# Reading the interface between a minibinder and a glutathione binding-like protein

Our starting design is a 69-residue minibinder with four helices. It rests mainly its second and fourth helices against the target, a glutathione binding-like protein from Paraburkholderia.

Target: MRRRKPERFPPRQDRRAPFICDEQTHAEVRERARDTIAVSFTDIERKLGDGREYAALSGYSIADPMLLVLYRWGLRIDMPMQTGYPAWTALARRILSRPAVQRALNSEGLEFHV

Starting design: MSFEEAKEKLRRYLESQGLSEPAEELLRIFEYADELGLSSRRLARRAARAAESGDLSKVIRPFVEEAAQ

Predicted complex (target, then binder):
């Protein structure tokens, strides 16, 4: 499969650009998605760096398990979570140390370590 | 339930918990995570169904389980 344009041909017809390869379009969408997620991750880390103990200033909330998921997804798309997001990493460790979180993981036979 | 319906139900639940800003961030990321093959559709549906119960512990569970996958 070729990702680069081979040298051939035909100019683009504008309506739904039928010559444009679906894979090239999806690759561009995926690249933009990753870039947008990275911007959001930087914003999350900045907010977490203000000394807060949990995601919400009122204390532990469902926002904290939400941030655990996003942290895990960052690892899956090869974001530098531990080196580039230290406040978030510390938060993830605090969340995972909570007995209720450990009970939920243990009841399903699951483990997650940061 | 559709991905869009699930996101909206989850948004409403999180807003009812006083978490409107985190909800906005999460759901924006869900949209882009889907393009990267992450499990945002599955998580959104599981969390939205759990939110129908009104029981916070049931809504937390899908997120903790997803994080361990």
């Amino acid at each position: 499969m070729r990702r680069r344009k081979p040298e051939r041909f035909p100019p683009r017809q504008d309506r739904r650009a039928p010559f444009i390869c679906d894979e090239q379009t999806h690759a561009e969408v995926r690249e933009r998605a990753r870039d947008t997620i990275a911007v959001s991750f930087t914003d999350i880390e900045r907010k977490l760096g203000d000394g807060r103990e949990y995601a919400a200033l009122s204390g532990y909330s469902i926002a904290d398990p939400m941030l655990l998921v996003l942290y895990r997804w960052g690892l899956r798309i090869d974001m530098p979570m531990q080196t580039g997001y230290p406040a978030w990493t510390a938060l993830a460790r605090r969340i995972l140390s909570r007995p209720a979180v450990q009970r939920a993981l243990n009841s399903e036979g699951l483990e997650f370590h940061v | 339930m559709s991905f869009e319906e699930a996101k909206e139900k989850l948004r409403r639940y999180l807003e009812s918990q006083g978490l409107s800003e985190p909800a906005e961030e999460l759901l924006r990321i869900f949209e882009y995570a889907d393009e990267l093959g992450l499990s945002s559709r599955r998580l959104a549906r599981r969390a939205a169904r759990a939110a129908e119960s009104g029981d916070l512990s049931k809504v937390i569970r899908p997120f903790v389980e997803e994080a361990a996958q």

Binder helix 2 lies along target residues A33, I37 and L70, while helix 4 covers target I62, P65 and V69. All structures and binding effects here come from computation rather than measurement. Each design is made from, and compared with, the best so far, called the parent.

## L38G, S40P and A67E

Up, down or flat: where does binding go with L to G at position 38, S to P at position 40 and A to E at position 67?

Prediction: Sharply down. In the parent, binder L38 and S40 touch target W73, and binder A67 nestles against target L68, V69 and F112. The new design cannot be placed reliably. Burying a charge or disturbing the backbone could each be responsible.

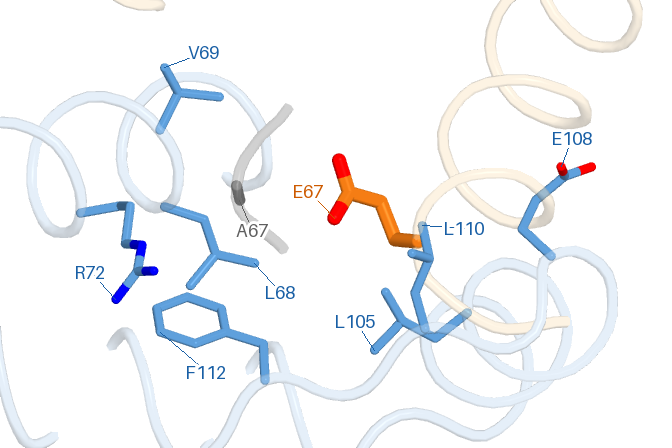
A67E laid onto the parent's pose near target L68, V69 and F112, with the old side chain gray, the new orange and target residues blue. The close-ups each come from a single predicted structure, whose polar contacts are dashed; only those that persist from model to model count as bonds in the text.

## L36K and E66K

Is affinity lost with L to K at position 36 and E to K at position 66?

Prediction: Yes, much of it. Binder L36 had fitted among target R30, A33, R34 and I77, and binder E66 against target V69. No trustworthy arrangement emerges, but both lysines would plausibly be repelled by nearby target arginines.

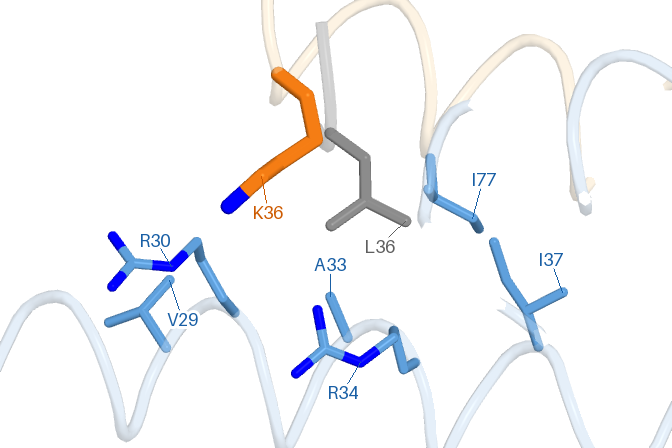
L36K beside target R30, A33, R34 and I77.

## L56P and V64L

How would you describe the impact of L to P at position 56 and V to L at position 64?

Prediction: Positive, most likely, and this design becomes the parent. The proline gives up contact with target I62, while position 64 shifts from target L105 to P65. Elsewhere, binder E66 gains a hydrogen bond to target W73, and binder E35 reaches target A33. The binder may be settling more snugly, though neither mutation can take the credit alone.

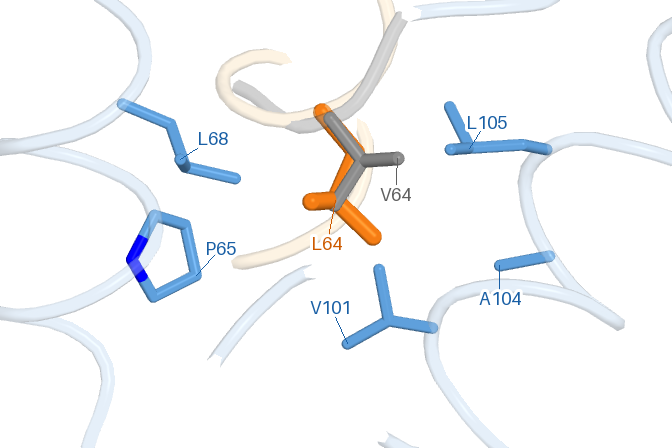
V64L among target P65, V101 and L105.

## L14M, E21R and L36G

Is binding diminished by L to M at position 14, E to R at position 21 and L to G at position 36?

Prediction: Yes, greatly. The methionine keeps target M66 but loses I62, and the arginine forfeits the salt bridge to target K47. Glycine, lacking a side chain, only grazes target A33 where leucine filled a niche. All three losses may contribute.

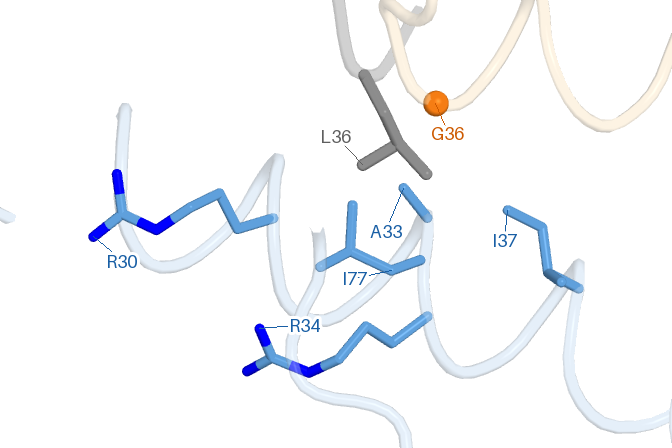
L36G facing target R30, A33, R34 and I77.

## R28V and L43V

Does binding go up, go down or stay flat with R to V at position 28 and L to V at position 43?

Prediction: Roughly flat, so the parent stays. Binder R28 had only a marginal contact with target S40 to lose. At position 43, valine keeps target W73 but no longer reaches V69. Binder S39 replaces E66 as a hydrogen-bond partner of target W73, so gains and losses may cancel.

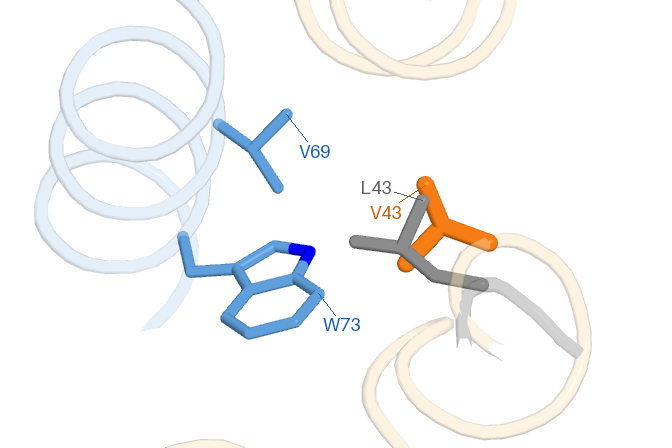
L43V next to target V69 and W73.

## E21D, E66L and A68H

Does the binder lose affinity with E to D at position 21, E to L at position 66 and A to H at position 68?

Prediction: Yes, a great deal. The shorter aspartate no longer pairs with target K47. Leucine cannot keep glutamate's hydrogen bond to target W73 or its salt bridge to R76. The histidine retains target L110 and adds a backbone hydrogen bond with R76, apparently too little to compensate.

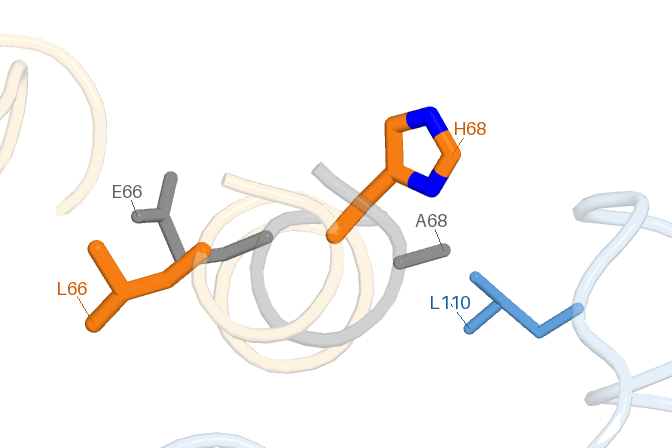
A68H and E66L with target L110, the parent laid onto the new pose.

## L14D and E66Y

What impact would you expect from L to D at position 14 and E to Y at position 66?

Prediction: Strongly negative, most likely. With no dependable model of this complex, we reason from the parent. Aspartate would put a charge where leucine covered the hydrophobic target residues I62 and M66, and tyrosine would remove the salt bridge to target R76.

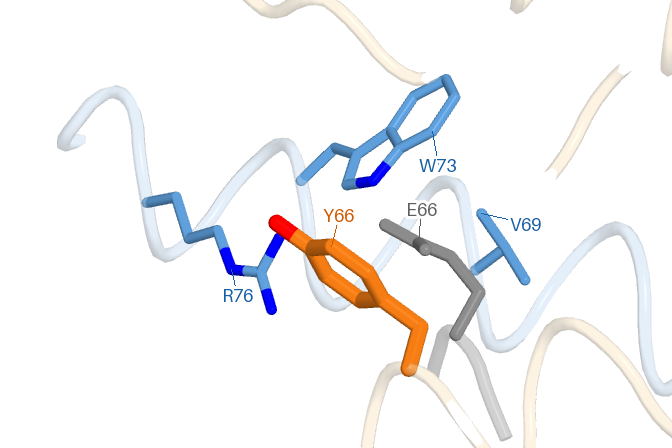
E66Y laid onto the parent's pose by target V69, W73 and R76.

## L14W, S39M and A68S

Is binding weakened by L to W at position 14, S to M at position 39 and A to S at position 68?

Prediction: Yes, severely. Tryptophan touches target M66 but loses I62, methionine drops serine's faint contacts with target W73 and R76, and position 68 still meets target L110. These modest changes do not fully explain so large a fall, although tryptophan may be too bulky here.

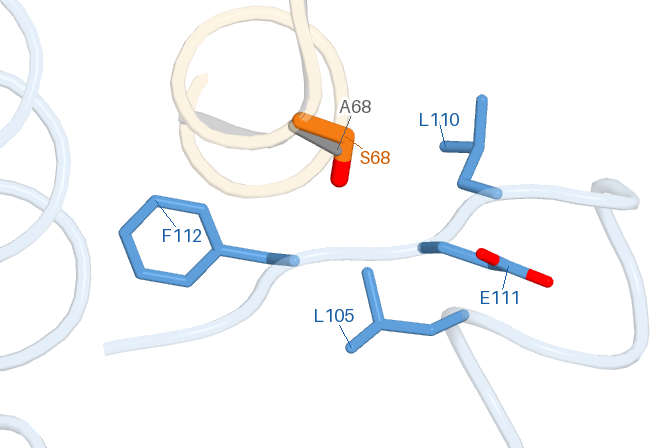
A68S near target L105, L110 and F112.

## E25L, Y32T and L64F

Up, down or flat for E to L at position 25, Y to T at position 32 and L to F at position 64?

Prediction: Far down. The local contacts do not explain it. Leucine rests on target K47, which glutamate only brushed; threonine keeps tyrosine's partners; and phenylalanine extends beyond target P65 to V101, A104 and L105. Elsewhere, binder L14 loses target I62 and binder E35 loses target A33, so the larger ring may be nudging the binder out of place.

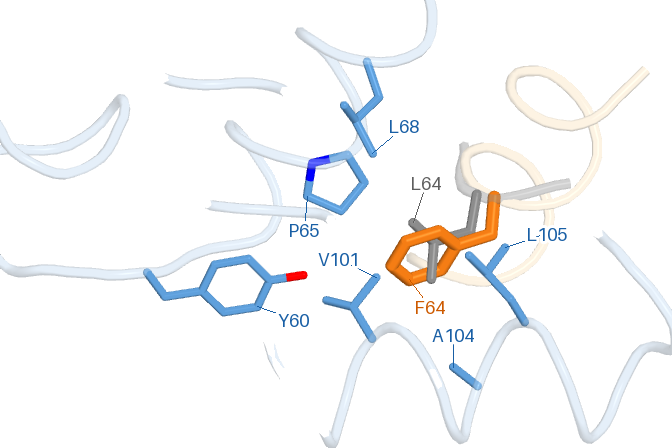
L64F among target P65, V101, A104 and L105.

## E21L, S39E and E66R

Do we lose affinity with E to L at position 21, S to E at position 39 and E to R at position 66?

Prediction: Yes, heavily. The two replaced glutamates had formed salt bridges with target K47 and R76, while the serine only skimmed target W73 and R76. The new placement is uncertain, but an arginine at position 66 could turn attraction into repulsion.

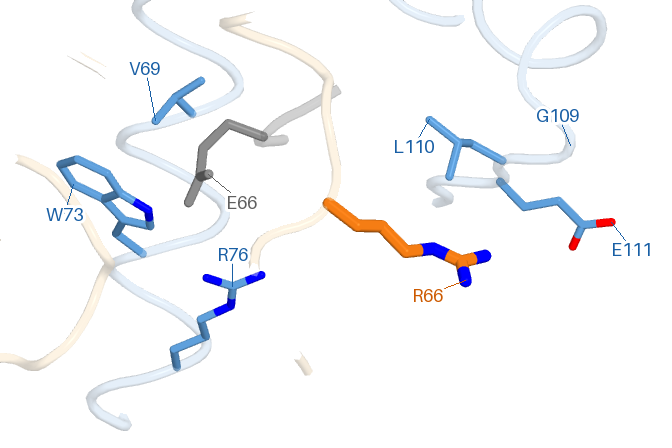
E66R laid onto the parent's pose near target V69, W73 and R76.

## L26V and E65A

How would you rate the effect on binding of L to V at position 26 and E to A at position 65?

Prediction: Negligible, most likely, and neither mutation is kept. Valine still reaches target M66 and L70. Alanine removes a negative charge from beside target E108 but loosens contact with L110, perhaps an even trade.

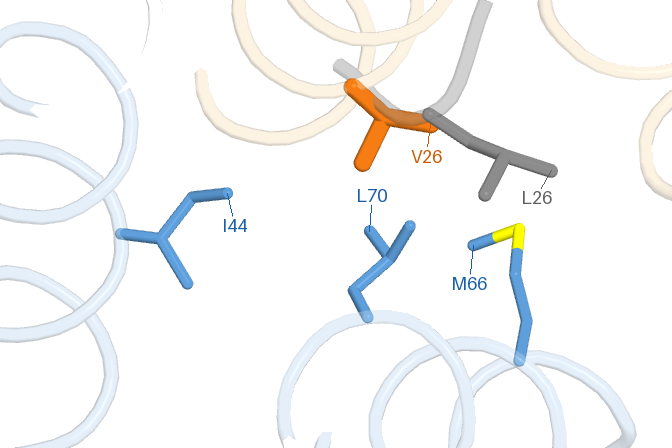
L26V with target I44, M66 and L70.

## Y32E, L36G and A67E

Is binding diminished with Y to E at position 32, L to G at position 36 and A to E at position 67?

Prediction: Yes, drastically. Binder Y32 and L36 had covered the target helix around A33, and binder A67 faced the nonpolar target residues L68, V69 and F112. No convincing complex is found. Stripping one patch while forcing a charge into another is a likely cause.

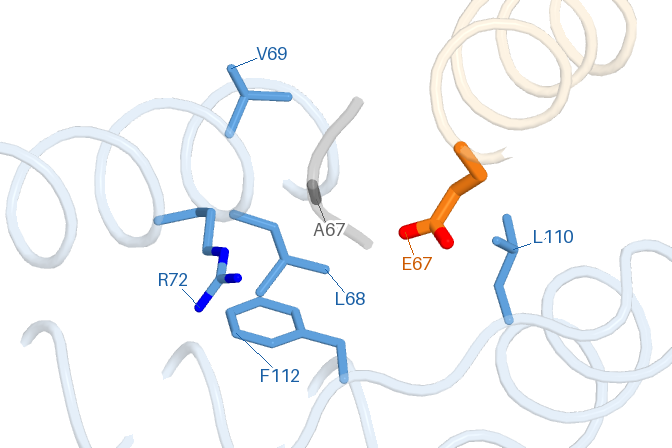
A67E laid onto the parent's pose amid target L68, V69 and F112.

## E25W, L43I and P62A

Which way does binding move, if at all, with E to W at position 25, L to I at position 43 and P to A at position 62?

Prediction: Up, and this design becomes the parent. Tryptophan lies against target I44 and K47, which glutamate scarcely reached; a broad ring suits isoleucine and the hydrocarbon stem of lysine. Binder I43 keeps target W73 but loses V69, and position 62 has no lasting contact before or after.

Binder S39 gains a hydrogen bond to target W73, while binder E66 loses its links to target W73 and R76. The tryptophan is a tempting explanation, but it is never tested alone.

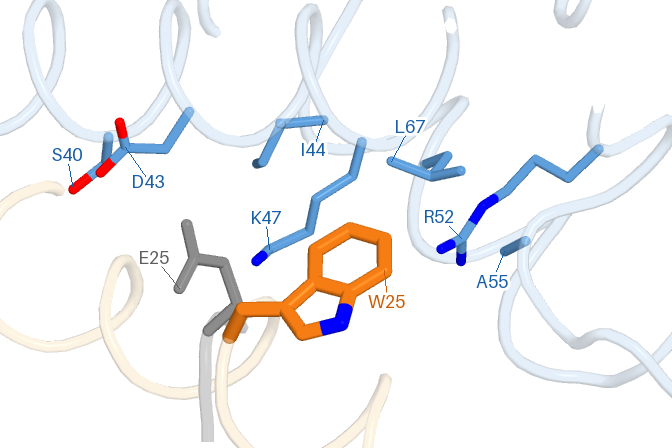
E25W alongside target S40, I44 and K47.

## L36I, A68P and Q69E

Is affinity lost through L to I at position 36, A to P at position 68 and Q to E at position 69?

Prediction: Yes, by a wide margin. Isoleucine holds target R30 and I77 but misses A33 and R34, suggesting that shape matters as well as hydrophobicity. Position 68 loses target L110, and position 69 loses its backbone hydrogen bond with target R72, possibly because proline distorts the helix end.

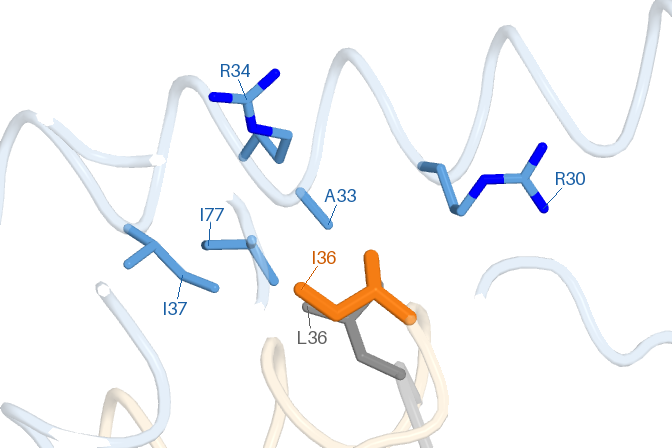
L36I among target R30, A33, R34 and I77.

## L38I and I60A

What is the impact on binding of L to I at position 38 and I to A at position 60?

Prediction: Negative, most likely. Position 38 keeps target W73 but loses I77, and alanine hardly reaches target I62 and P65, which isoleucine had covered. Binder S39 also loses its hydrogen bond. Thinner hydrophobic packing is a reasonable reading.

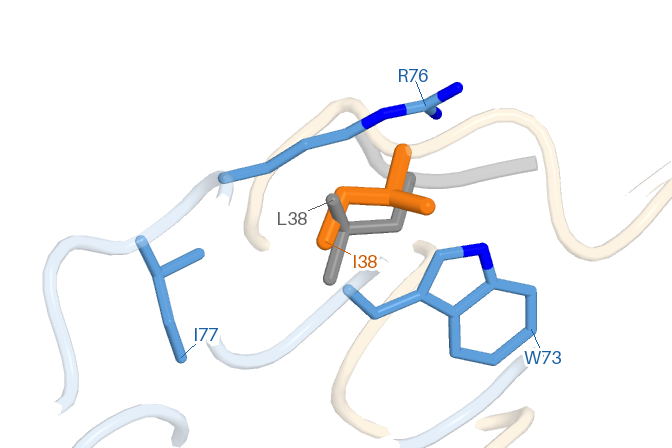
L38I beside target W73, R76 and I77.

## A33P and A68G

Is binding reduced by A to P at position 33 and A to G at position 68?

Prediction: Yes, reduced. Binder position 33 leaves target W73, and position 68 exchanges steady packing against target L110 for glancing contacts. Proline and glycine both tend to destabilize helices, which may outweigh a new salt bridge between binder R28 and target D43.

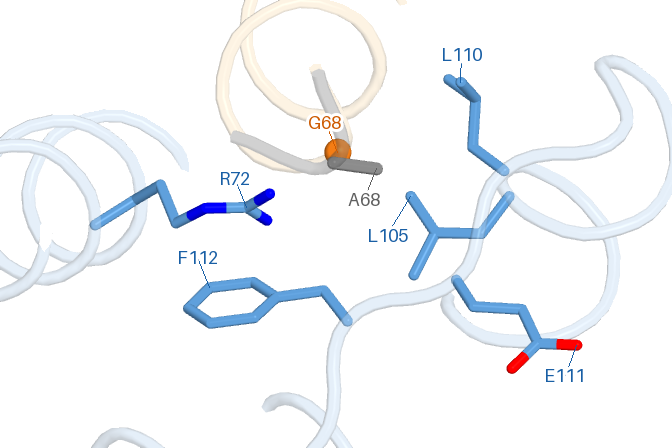
A68G near target R72, L110 and F112.

## I60Y and R61A

Up, down or flat: how does binding respond to I to Y at position 60 and R to A at position 61?

Prediction: About flat, and the parent stays. Tyrosine keeps target I62 and P65, adds target Y60 and S61, and hydrogen-bonds to the backbone of target I62. Alanine surrenders arginine's packing against target A104, hydrogen bond to S107 and salt bridge to E108. One change may offset the other.

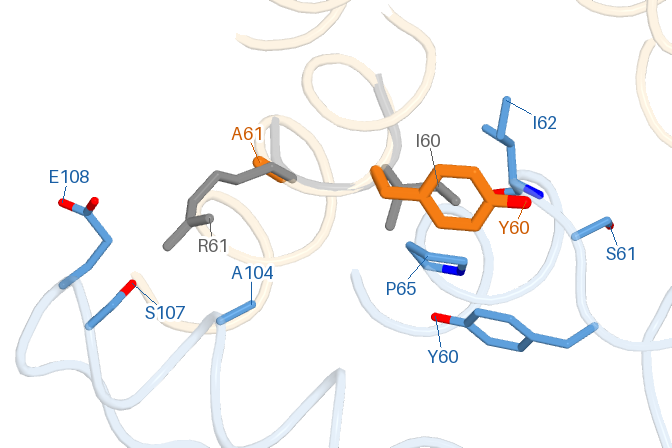
I60Y and R61A with target Y60, I62, P65, S107 and E108.

## The resulting design and what the target favors

The best design overall is predicted to bind far better than the start. It carries L to P at position 56 and V to L at position 64, followed by E to W at position 25, L to I at position 43 and P to A at position 62.

Final design: MSFEEAKEKLRRYLESQGLSEPAEWLLRIFEYADELGLSSRRIARRAARAAESGDPSKVIRAFLEEAAQ

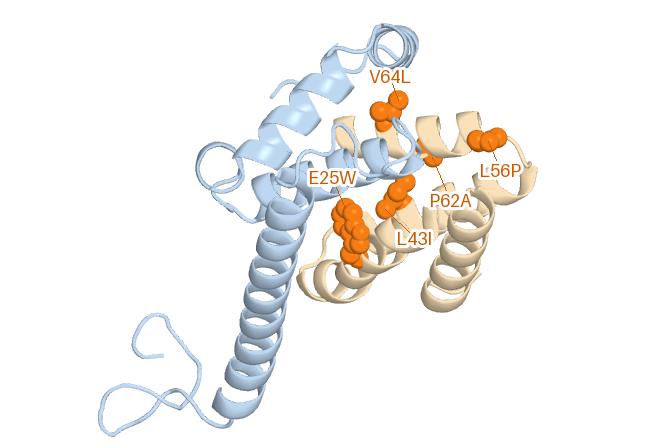
The final complex, with the target pale blue, the binder pale orange and side chains that differ from the start as orange spheres.

The predictions favor a broad hydrophobic face on intact helices. Binder L14, I60 and F63 gather around target I62, and binder L64 meets target P65 and V101. Binder I29, F30, A33, L38 and I43 surround target W73, with binder S39 adding a hydrogen bond. Along helix 2, the favored design has aromatic rings at positions 25 and 32 and leucine at 36. Small alanines suit binder positions 67 and 68.

Polar contacts complete the modelled interface: binder E21 now pairs with target R52, and binder R61 with target E108. Every design replacing binder E21 or E66 fares much worse, although the salt bridge from E66 is itself absent in the best design.

The predictions argue against charges at binder positions 14, 36 and 67, against shrinking or reshaping L36 and L38, and against proline at 33 or either proline or glycine at 68. Because the mutations always come in groups, each of these preferences remains an inference.